We begin with a nanobody modelled against a MobA-like NTP transferase domain-containing protein from an Acidimicrobiia bacterium.

Here is the target: MGGRRRGGPRAHHPRLPFLPPGPARDCSHEAPVTAEAAGVLLAGGPSDALGEPVQLVDVGGRPLLERVVERLAWLDPLVVVLGWRAEEILEATDLSGAVVIINYDWEEGIGSSMRTGLDHLSRERIHRPALVTLANLPAIGEEHVRPLLAAHAGGVTLPVYRYDAGYPLLLDRSQWDRFMSRGLDPLDIALAHPEWVTEVRGDEHAPRRIRVPTDIEEALPRFGAA

And here is the starting design: QVQLVETGGGLVQAGGSLRLSCAASGSTSSIESYGWFRQAPGKEREFVATILVIIGKPYYADSVKGRFTISRDNGKNMVYLQMHSLKPEDTAIYYCAASNVIFSRGPRGYDYWGQGTQVTVSS

Modelled complex:
């Protein structure tokens, strides 16, 4: 099966129109953008050192996870994988721009959440590449993803920041089984197999992960674009 | 496998009320959400409402918020859509759906579907 799901199927797997996010659209961007990637947002891990669920960190009166989902809503589908304290997070958020799944095996580590997200995409017969990122990397957005899409050559595509490789990862459909079967941190899997990887180099520092309270201010993107 | 059977559709005048029911049977223990979708002639199937099994939290499409209520009878595997203040634009085939995912507004997020029940709202 060549993975060519087209508009016009009956209701089983409709191609949903996806408009790019952002308030500053002009006439040169009026046409709807056909989705170029699916997304897997790994949001199932604990944040004990932070003292609160990172997903619920307040950003302008709203939970961080809602902001991250909005920032990534141009991915189709966007799959959010919850785990640790999922009921509390679900109660406190509206994630209507995404497909939401609970990974009940979240204690096995982030690789189990990766497997959960990719397995869903596989069952839905998604053939577009999967962009994988983390809820504790709220600065990741379209500007980080577009260069990966441009460089994508059927393997794993990832950024190399000023000093280190990092997220997000762009995984061709052919790579998903490799990441599902290993159960490890997806970035570690990719770095152990450089023969799979296309690197996109830049000069910027890696976006900050939110691990402790002092990270929050520095890790947040400028929501509400200028 | 999960089977969903809708009942309660029919003809009703504008401003009227109708209650749809969905009986779920089979291997329902893995179901994380139930939803209602509708499809009007010449239009795509659209989200109406969903209810999360784990916490009972409902979500609604903006077009039905305040007029429709989704609910679930916990021991009976029944899902309901209570519709009030019906309008001609609510005319559609209404589908019950079930999913192994917590939440989706799109039909691709739902694994099991009923056969649908017609709701017709006359002016």
């Amino acid at each position: 099966m060549g993975g060519r799901r087209r508009g016009g199927p009956r209701a089983h797997h409709p191609r949903l129109p996806f408009l790019p996010p952002g308030p500053a659209r002009d006439c040169s961007h009026e046409a709807p953008v056909t989705a170029e990637a699916a997304g897997v947002l790994l949001a199932g891990g604990p944040s004990d050192a932070l003292g609160e669920p990172v997903q619920l960190v307040d950003v302008g009166g709203r939970p961080l996870l809602e902001r991250v989902v909005e920032r990534l809503a141009w991915l189709d589908p966007l799959v959010v994988v919850l785990g640790w304290r999922a009921e509390e997070i679900l109660e406190a958020t509206d994630l209507s721009g995404a497909v939401v799944i609970i990974n009940y095996d979240w204690e096995e580590g982030i690789g189990s959440s990766m497997r959960t997200g990719l397995d869903h995409l596989s069952r839905e017969r998604i053939h577009r590449p999967a962009l994988v990122t983390l809820a504790n990397l709220p600065a990741i957005g379209e500007e980080h993803v577009r260069p990966l899409l441009a460089a994508h050559a059927g393997g794993v595509t990832l950024p190399v920041y000023r000093y280190d490789a990092g997220y997000p990862l762009l995984l061709d459909r052919s790579q998903w089984d490799r990441f599902m079967s290993r159960g490890l941190d997806p970035l570690d899997i990719a770095l152990a197999h450089p023969e799979w990887v296309t690197e996109v180099r830049g000069d910027e520092h890696a976006p900050r992960r939110i691990r402790v309270p002092t990270d929050i201010e520095e890790a947040l993107p400028r929501f509400g674009a200028a | 496998q999960v089977q969903l059977v809708e009942t309660g559709g029919g003809l009703v005048q504008a401003g009227g009320s109708l209650r749809l029911s969905c009986a779920a049977s089979g291997s329902t223990s893995s179901i994380e959400s139930y939803g209602w979708f509708r499809q009007a002639p010449g239009k795509e199937r659209e989200f109406v409402a969903t209810i999360l099994v784990i916490i009972g939290k409902p979500y609604y499409a903006d077009s039905v918020k305040g007029r429709f209520t989704i609910s679930r009878d916990n021991g009976k595997n029944m899902v309901y859509l209570q519709m009030h203040s019906l309008k001609p634009e609510d005319t559609a085939i209404y589908y019950c759906a079930a999913s192994n995912v917590i939440f989706s507004r799109g039909p691709r997020g739902y694994d099991y579907w009923g056969q649908g029940t017609q709701v017709t709202v006359s002016s």

Numbering runs sequentially along each chain, without an antibody scheme. Every structure is computed, as is every judgment that a change strengthens, weakens or maintains binding; nothing is measured.

The binder's CDR3 lies along a target strand, with binder I102 and F103 making backbone hydrogen bonds to target V100. In CDR2, I54 and I55 rest on a target helix, K57 hydrogen-bonds to the backbone near its end, and Y59 leans on target D94. From CDR1, E32 reaches target Y104. This is our first working design, and each candidate makes one replacement in whichever binder is best so far.

## Candidate 1: K57Y

K57Y, in CDR2, is predicted to destabilize the complex severely. The lysine donates hydrogen bonds to the backbone of target L90, E91 and T93. With tyrosine there is no reliable pose to inspect, but a rigid ring probably cannot stand in for an ammonium group on a flexible chain. We keep the lysine.

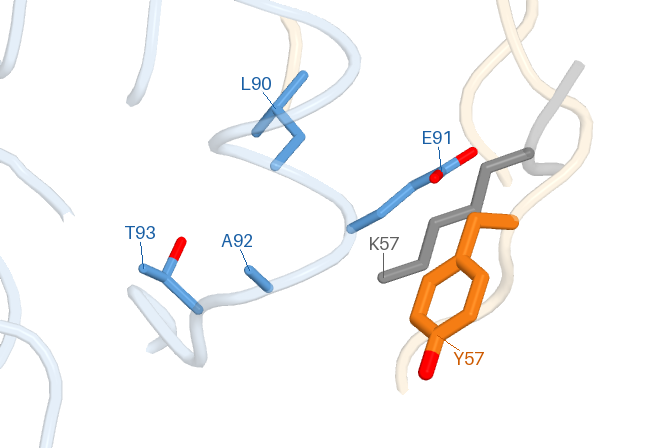
K57Y beside target L90, E91 and T93, with the old side chain gray, the new one orange and target residues blue. In every panel, a dashed line is a polar contact in that particular model; some don't hold up in repeat predictions, and the text doesn't count them.

## Candidate 2: I102F

In CDR3, I102F gives a far poorer predicted binder. The binder's isoleucine sits against target L90, V100 and the target's own I102. The phenylalanine version cannot be placed with confidence, so we can only suspect that the ring is too bulky for this hydrophobic patch. The working design stands.

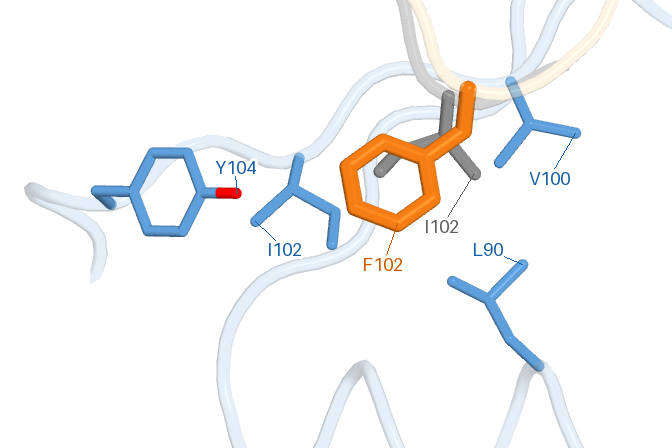
I102F with target L90, V100, I102 and Y104.

## Candidate 3: V101L

One position earlier, V101L is computed to be favorable. Valine touches target V99 and I101, while leucine touches target I101 and reaches H120 on a helix. The binder also shifts, so its R105 leaves target S96 and its D111 moves away from the like charge of target E124. Both the longer reach and the eased repulsion may help. We carry L101 forward.

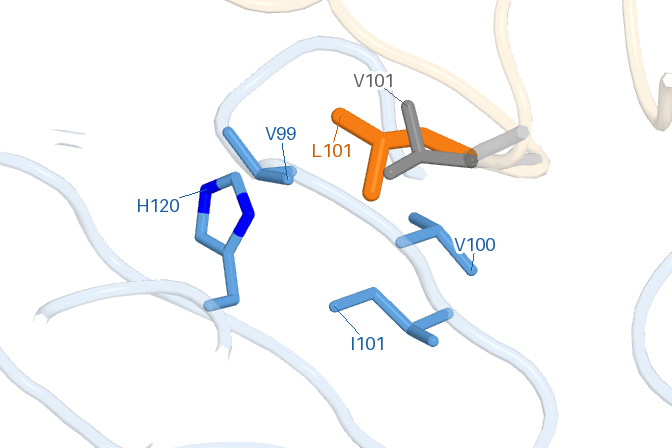
V101L near target V99, I101 and H120, with the old binder overlaid on the new pose.

## Candidate 4: I102V

I102V is predicted to stabilize the complex. The pose adjusts, but valine keeps what isoleucine has in the working design: contact with target L90, V100, I101 and I102, and the backbone bond to V100. The contacts alone don't explain the gain, though a snug site would fit both this result and the phenylalanine one. V102 joins L101 in the working design.

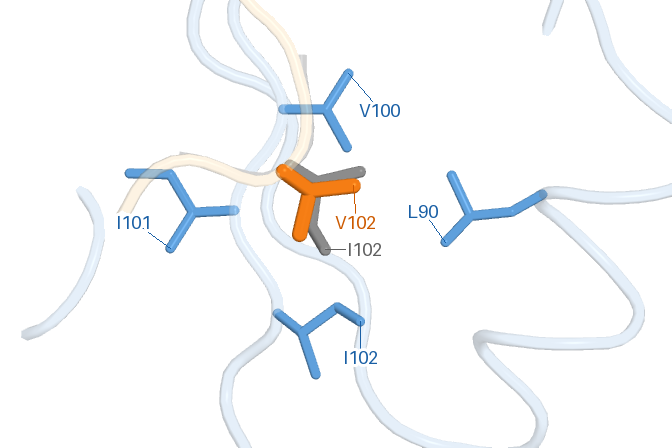
I102V among target L90, V100, I101 and I102.

## Candidate 5: D111E

Further along CDR3, D111E is computed to be about neutral. The binder moves, but neither acid has a lasting contact with the target, so the extra methylene presumably has little to act on. We stay with aspartate.

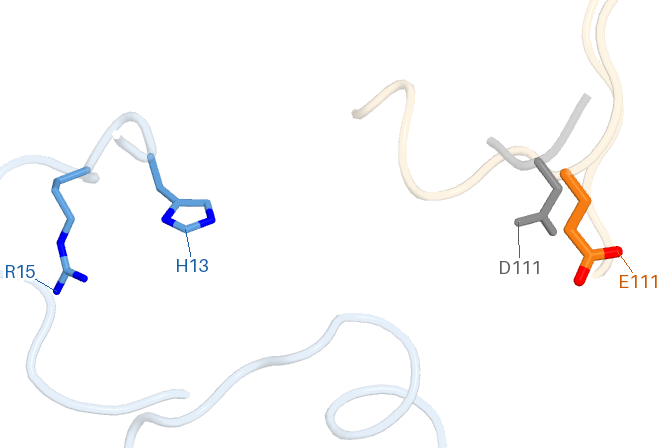
D111E with target H13 and R15.

## Candidate 6: F103T

With F103T in CDR3, we get a much poorer predicted binder. Phenylalanine lies against target S96 and V100. Threonine preserves the V100 contact and backbone pairing and adds hydrogen bonds to the backbone of target A98 and V100, while binder R105 gains one to target S96. However, position 103 loses S96, and binder V102 slips off target I101. Extra hydrogen bonds apparently do not repay the loss of a large nonpolar side chain, and we discard the replacement.

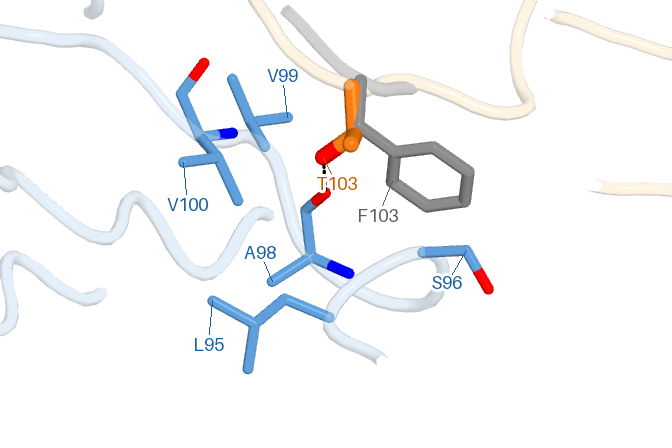
F103T beside target S96, A98 and V100.

## Candidate 7: I55F

Back in CDR2, I55F is computed to be highly unfavorable. Isoleucine nestles against E87, L90 and E91 on the target helix. Phenylalanine yields no trustworthy pose, so crowding by the ring is only a guess. I55 stays.

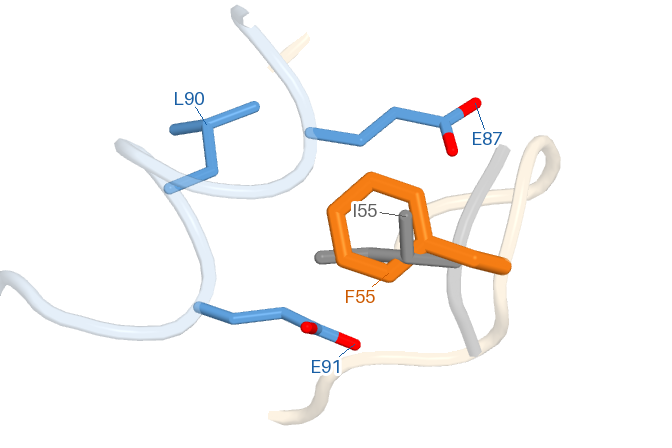
I55F at target E87, L90 and E91.

## Candidate 8: S104R

The CDR3 replacement S104R is predicted to destabilize the complex strongly. Serine only grazes target V99. Arginine makes fuller contact there, but the binder repositions and its Y59 comes away from target D94. The local gain may come at the expense of the overall fit, and we keep serine.

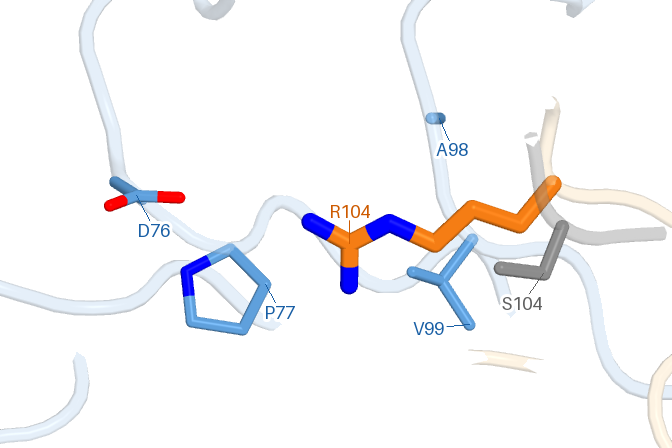
S104R with target D76, P77, A98 and V99.

## Candidate 9: K57S

K57S makes a far poorer predicted binder. The hydrogen bonds to the backbone of target L90, E91 and T93 disappear, serine finds no stable partner, and binder Y59 loses target D94 as the pose changes. Taken with the tyrosine result, this suggests that a hydroxyl cannot replace lysine's charged tip, which suits the exposed carbonyls at the end of a helix. K57 remains.

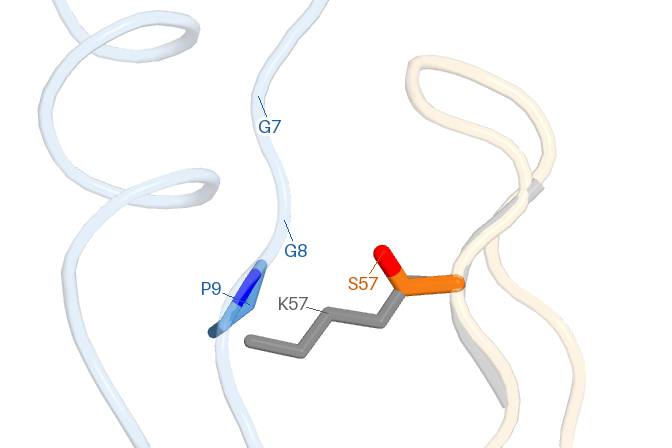
K57S with target G7, G8 and P9, the old binder superimposed on the new pose.

## Candidate 10: E32V

Turning to CDR1, E32V is computed to be very unfavorable. Glutamate both rests against target Y104 and hydrogen-bonds to it, whereas the short, nonpolar valine hardly reaches it. In the altered pose, binder K57 loses its bond to target E91, and binder Y59 and V102 part from target D94 and I101, respectively. The glutamate may therefore help seat all three loops, and we retain it.

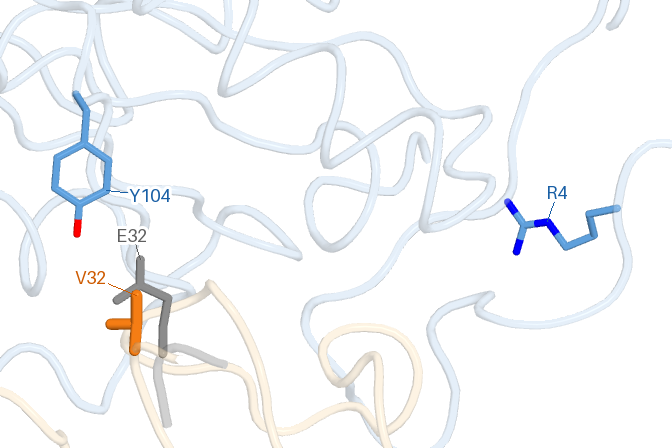
E32V near target R4 and Y104.

## Candidate 11: Y59K

A large destabilization is predicted for Y59K, in CDR2. Tyrosine's packing against target D94 gives way to a salt bridge, while the binder shifts and its V102 loses target I101. Pairing opposite charges looks attractive, but it means stripping water from both, and here it may be worth less than the ring. We leave the tyrosine in place.

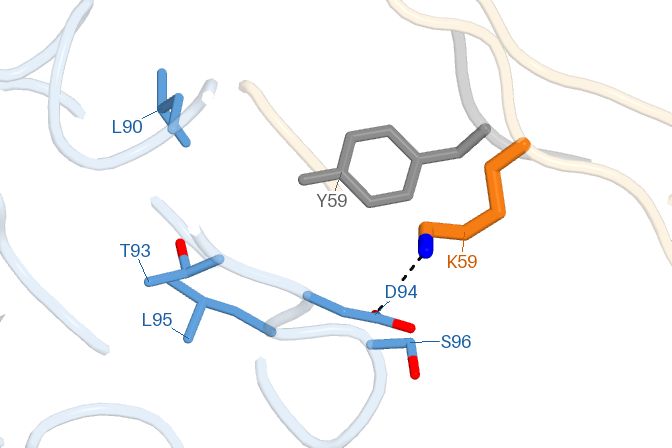
Y59K beside target T93, D94 and L95.

## Candidate 12: G109M

G109M, in CDR3, produces a much poorer predicted binder. Glycine just brushes target E124, and methionine settles against both H120 and E124 of that helix. As the binder moves, though, its E32 stops packing against target Y104 and its V102 leaves target I101. Perhaps the loop needs glycine's small size or flexibility. The working design is unchanged.

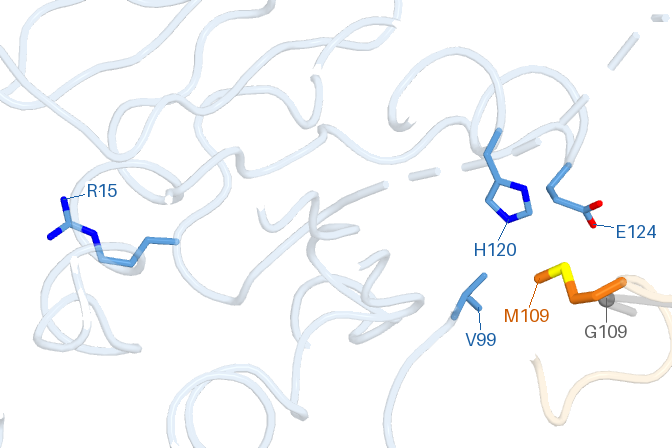
G109M with target V99, H120 and E124.

## Candidate 13: F103M

F103M gives a better predicted binder. Methionine keeps phenylalanine's contacts with target S96 and V100, including the backbone bond, and adds target L95. A long, flexible, nonpolar chain plausibly follows this surface better than a rigid ring or a short, polar threonine. Notice that binder V102 loses target I101 in this shifted pose too, so that loss alone is unlikely to explain the earlier setbacks. We carry M103 forward with L101 and V102.

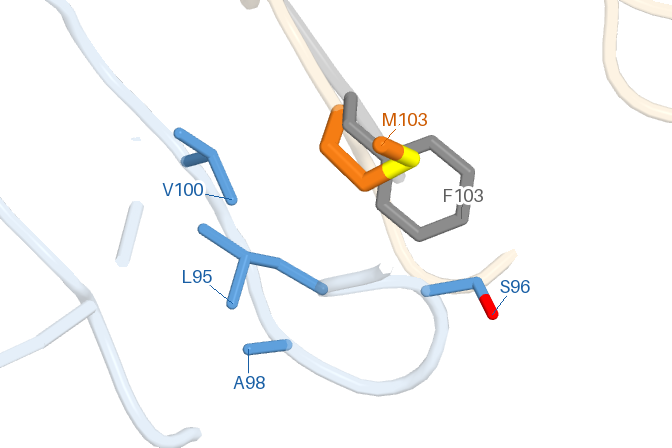
F103M against target L95, S96 and V100.

## Candidate 14: R108Y

R108Y, also in CDR3, leaves predicted stability essentially unchanged. Arginine skims target E124, and after a change in pose tyrosine skims target R5 and E124. Such glancing contacts seem to count for little, and we keep arginine.

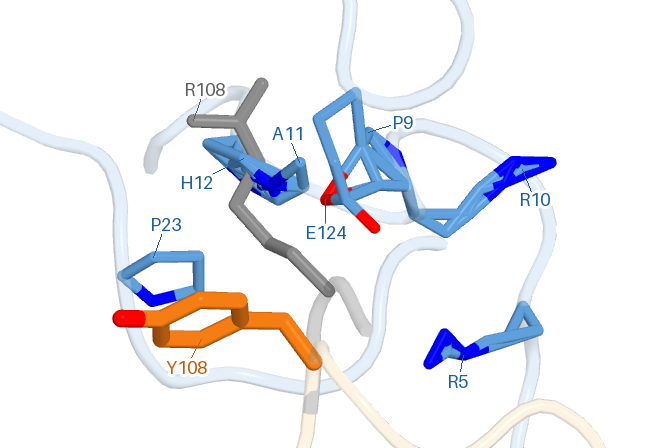
R108Y with nearby target residues, including R5 and E124.

## Candidate 15: Y110H

Y110H yields a comparable predicted binder. Neither ring holds a steady contact with the target from this CDR3 position. A shift brings binder L52 against target L90, without evident benefit, so the replacement is not adopted.

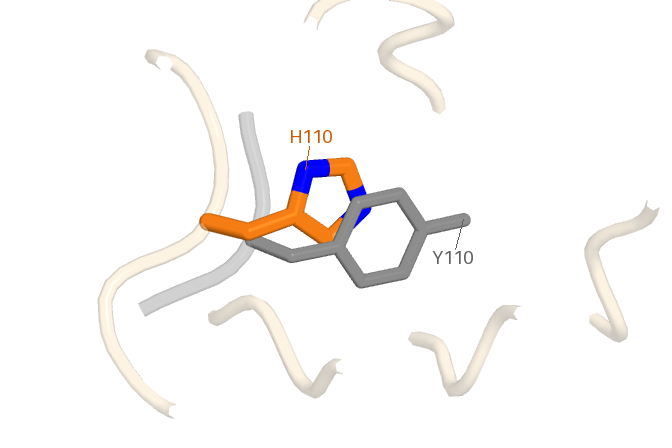
Y110H, with no target residue near enough to draw.

## Candidate 16: I54W

In CDR2, I54W is computed to be strongly unfavorable. Isoleucine contacts E87 on the target helix, while tryptophan contacts target Y104 instead, with the binder displaced. The large indole may not fit where isoleucine sits, and we set it aside.

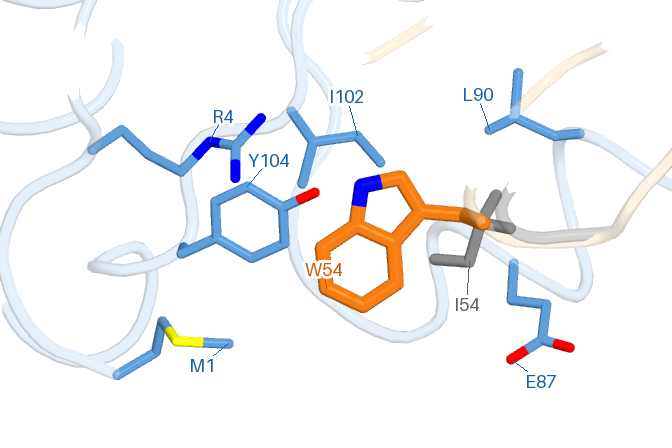
I54W among target E87, L90, I102 and Y104.

## The final design and what the target wants

The best design overall carries V101L, I102V and F103M. It is a far better predicted binder than the starting design, and its interface is modelled with confidence.

Here is its sequence: QVQLVETGGGLVQAGGSLRLSCAASGSTSSIESYGWFRQAPGKEREFVATILVIIGKPYYADSVKGRFTISRDNGKNMVYLQMHSLKPEDTAIYYCAASNLVMSRGPRGYDYWGQGTQVTVSS

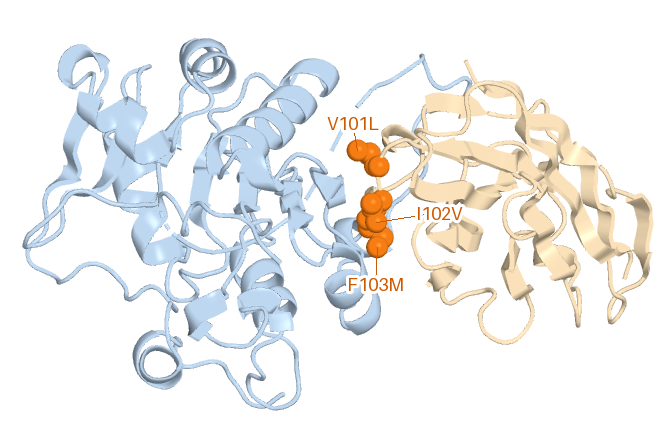
The whole final complex, with the target pale blue, the binder pale orange and the side chains changed by V101L, I102V and F103M as orange spheres.

So what do the predictions favor? At the center, they favor a CDR3 whose positions 102 and 103 pair their backbone with target V100, with nonpolar side chains of well-matched size. Leucine at 101 spans target V99, I101 and H120 in the final model. A compact valine at 102 meets target L90, V100 and I102, and a flexible methionine at 103 covers target L95, S96 and V100. Alongside them, binder R105 rests on target G97 and A98, although no candidate tests that position.

Around this center, the predictions favor keeping the binder's isoleucines at 54 and 55 against the helix, lysine at 57 for the backbone at its end, and glutamate at 32 for target Y104. They also prefer tyrosine to lysine at 59, even though its contact with target D94 is absent from the final model. The replacements tried at binder 108, 110 and 111 make little computed difference.

They argue against large aromatics at binder 54, 55 and 102, a short polar residue at 103, and long side chains at 104 and 109. On this target, a new hydrogen bond, salt bridge or packing contact can accompany much weaker predicted binding, so judge each by how the whole interface fits afterward.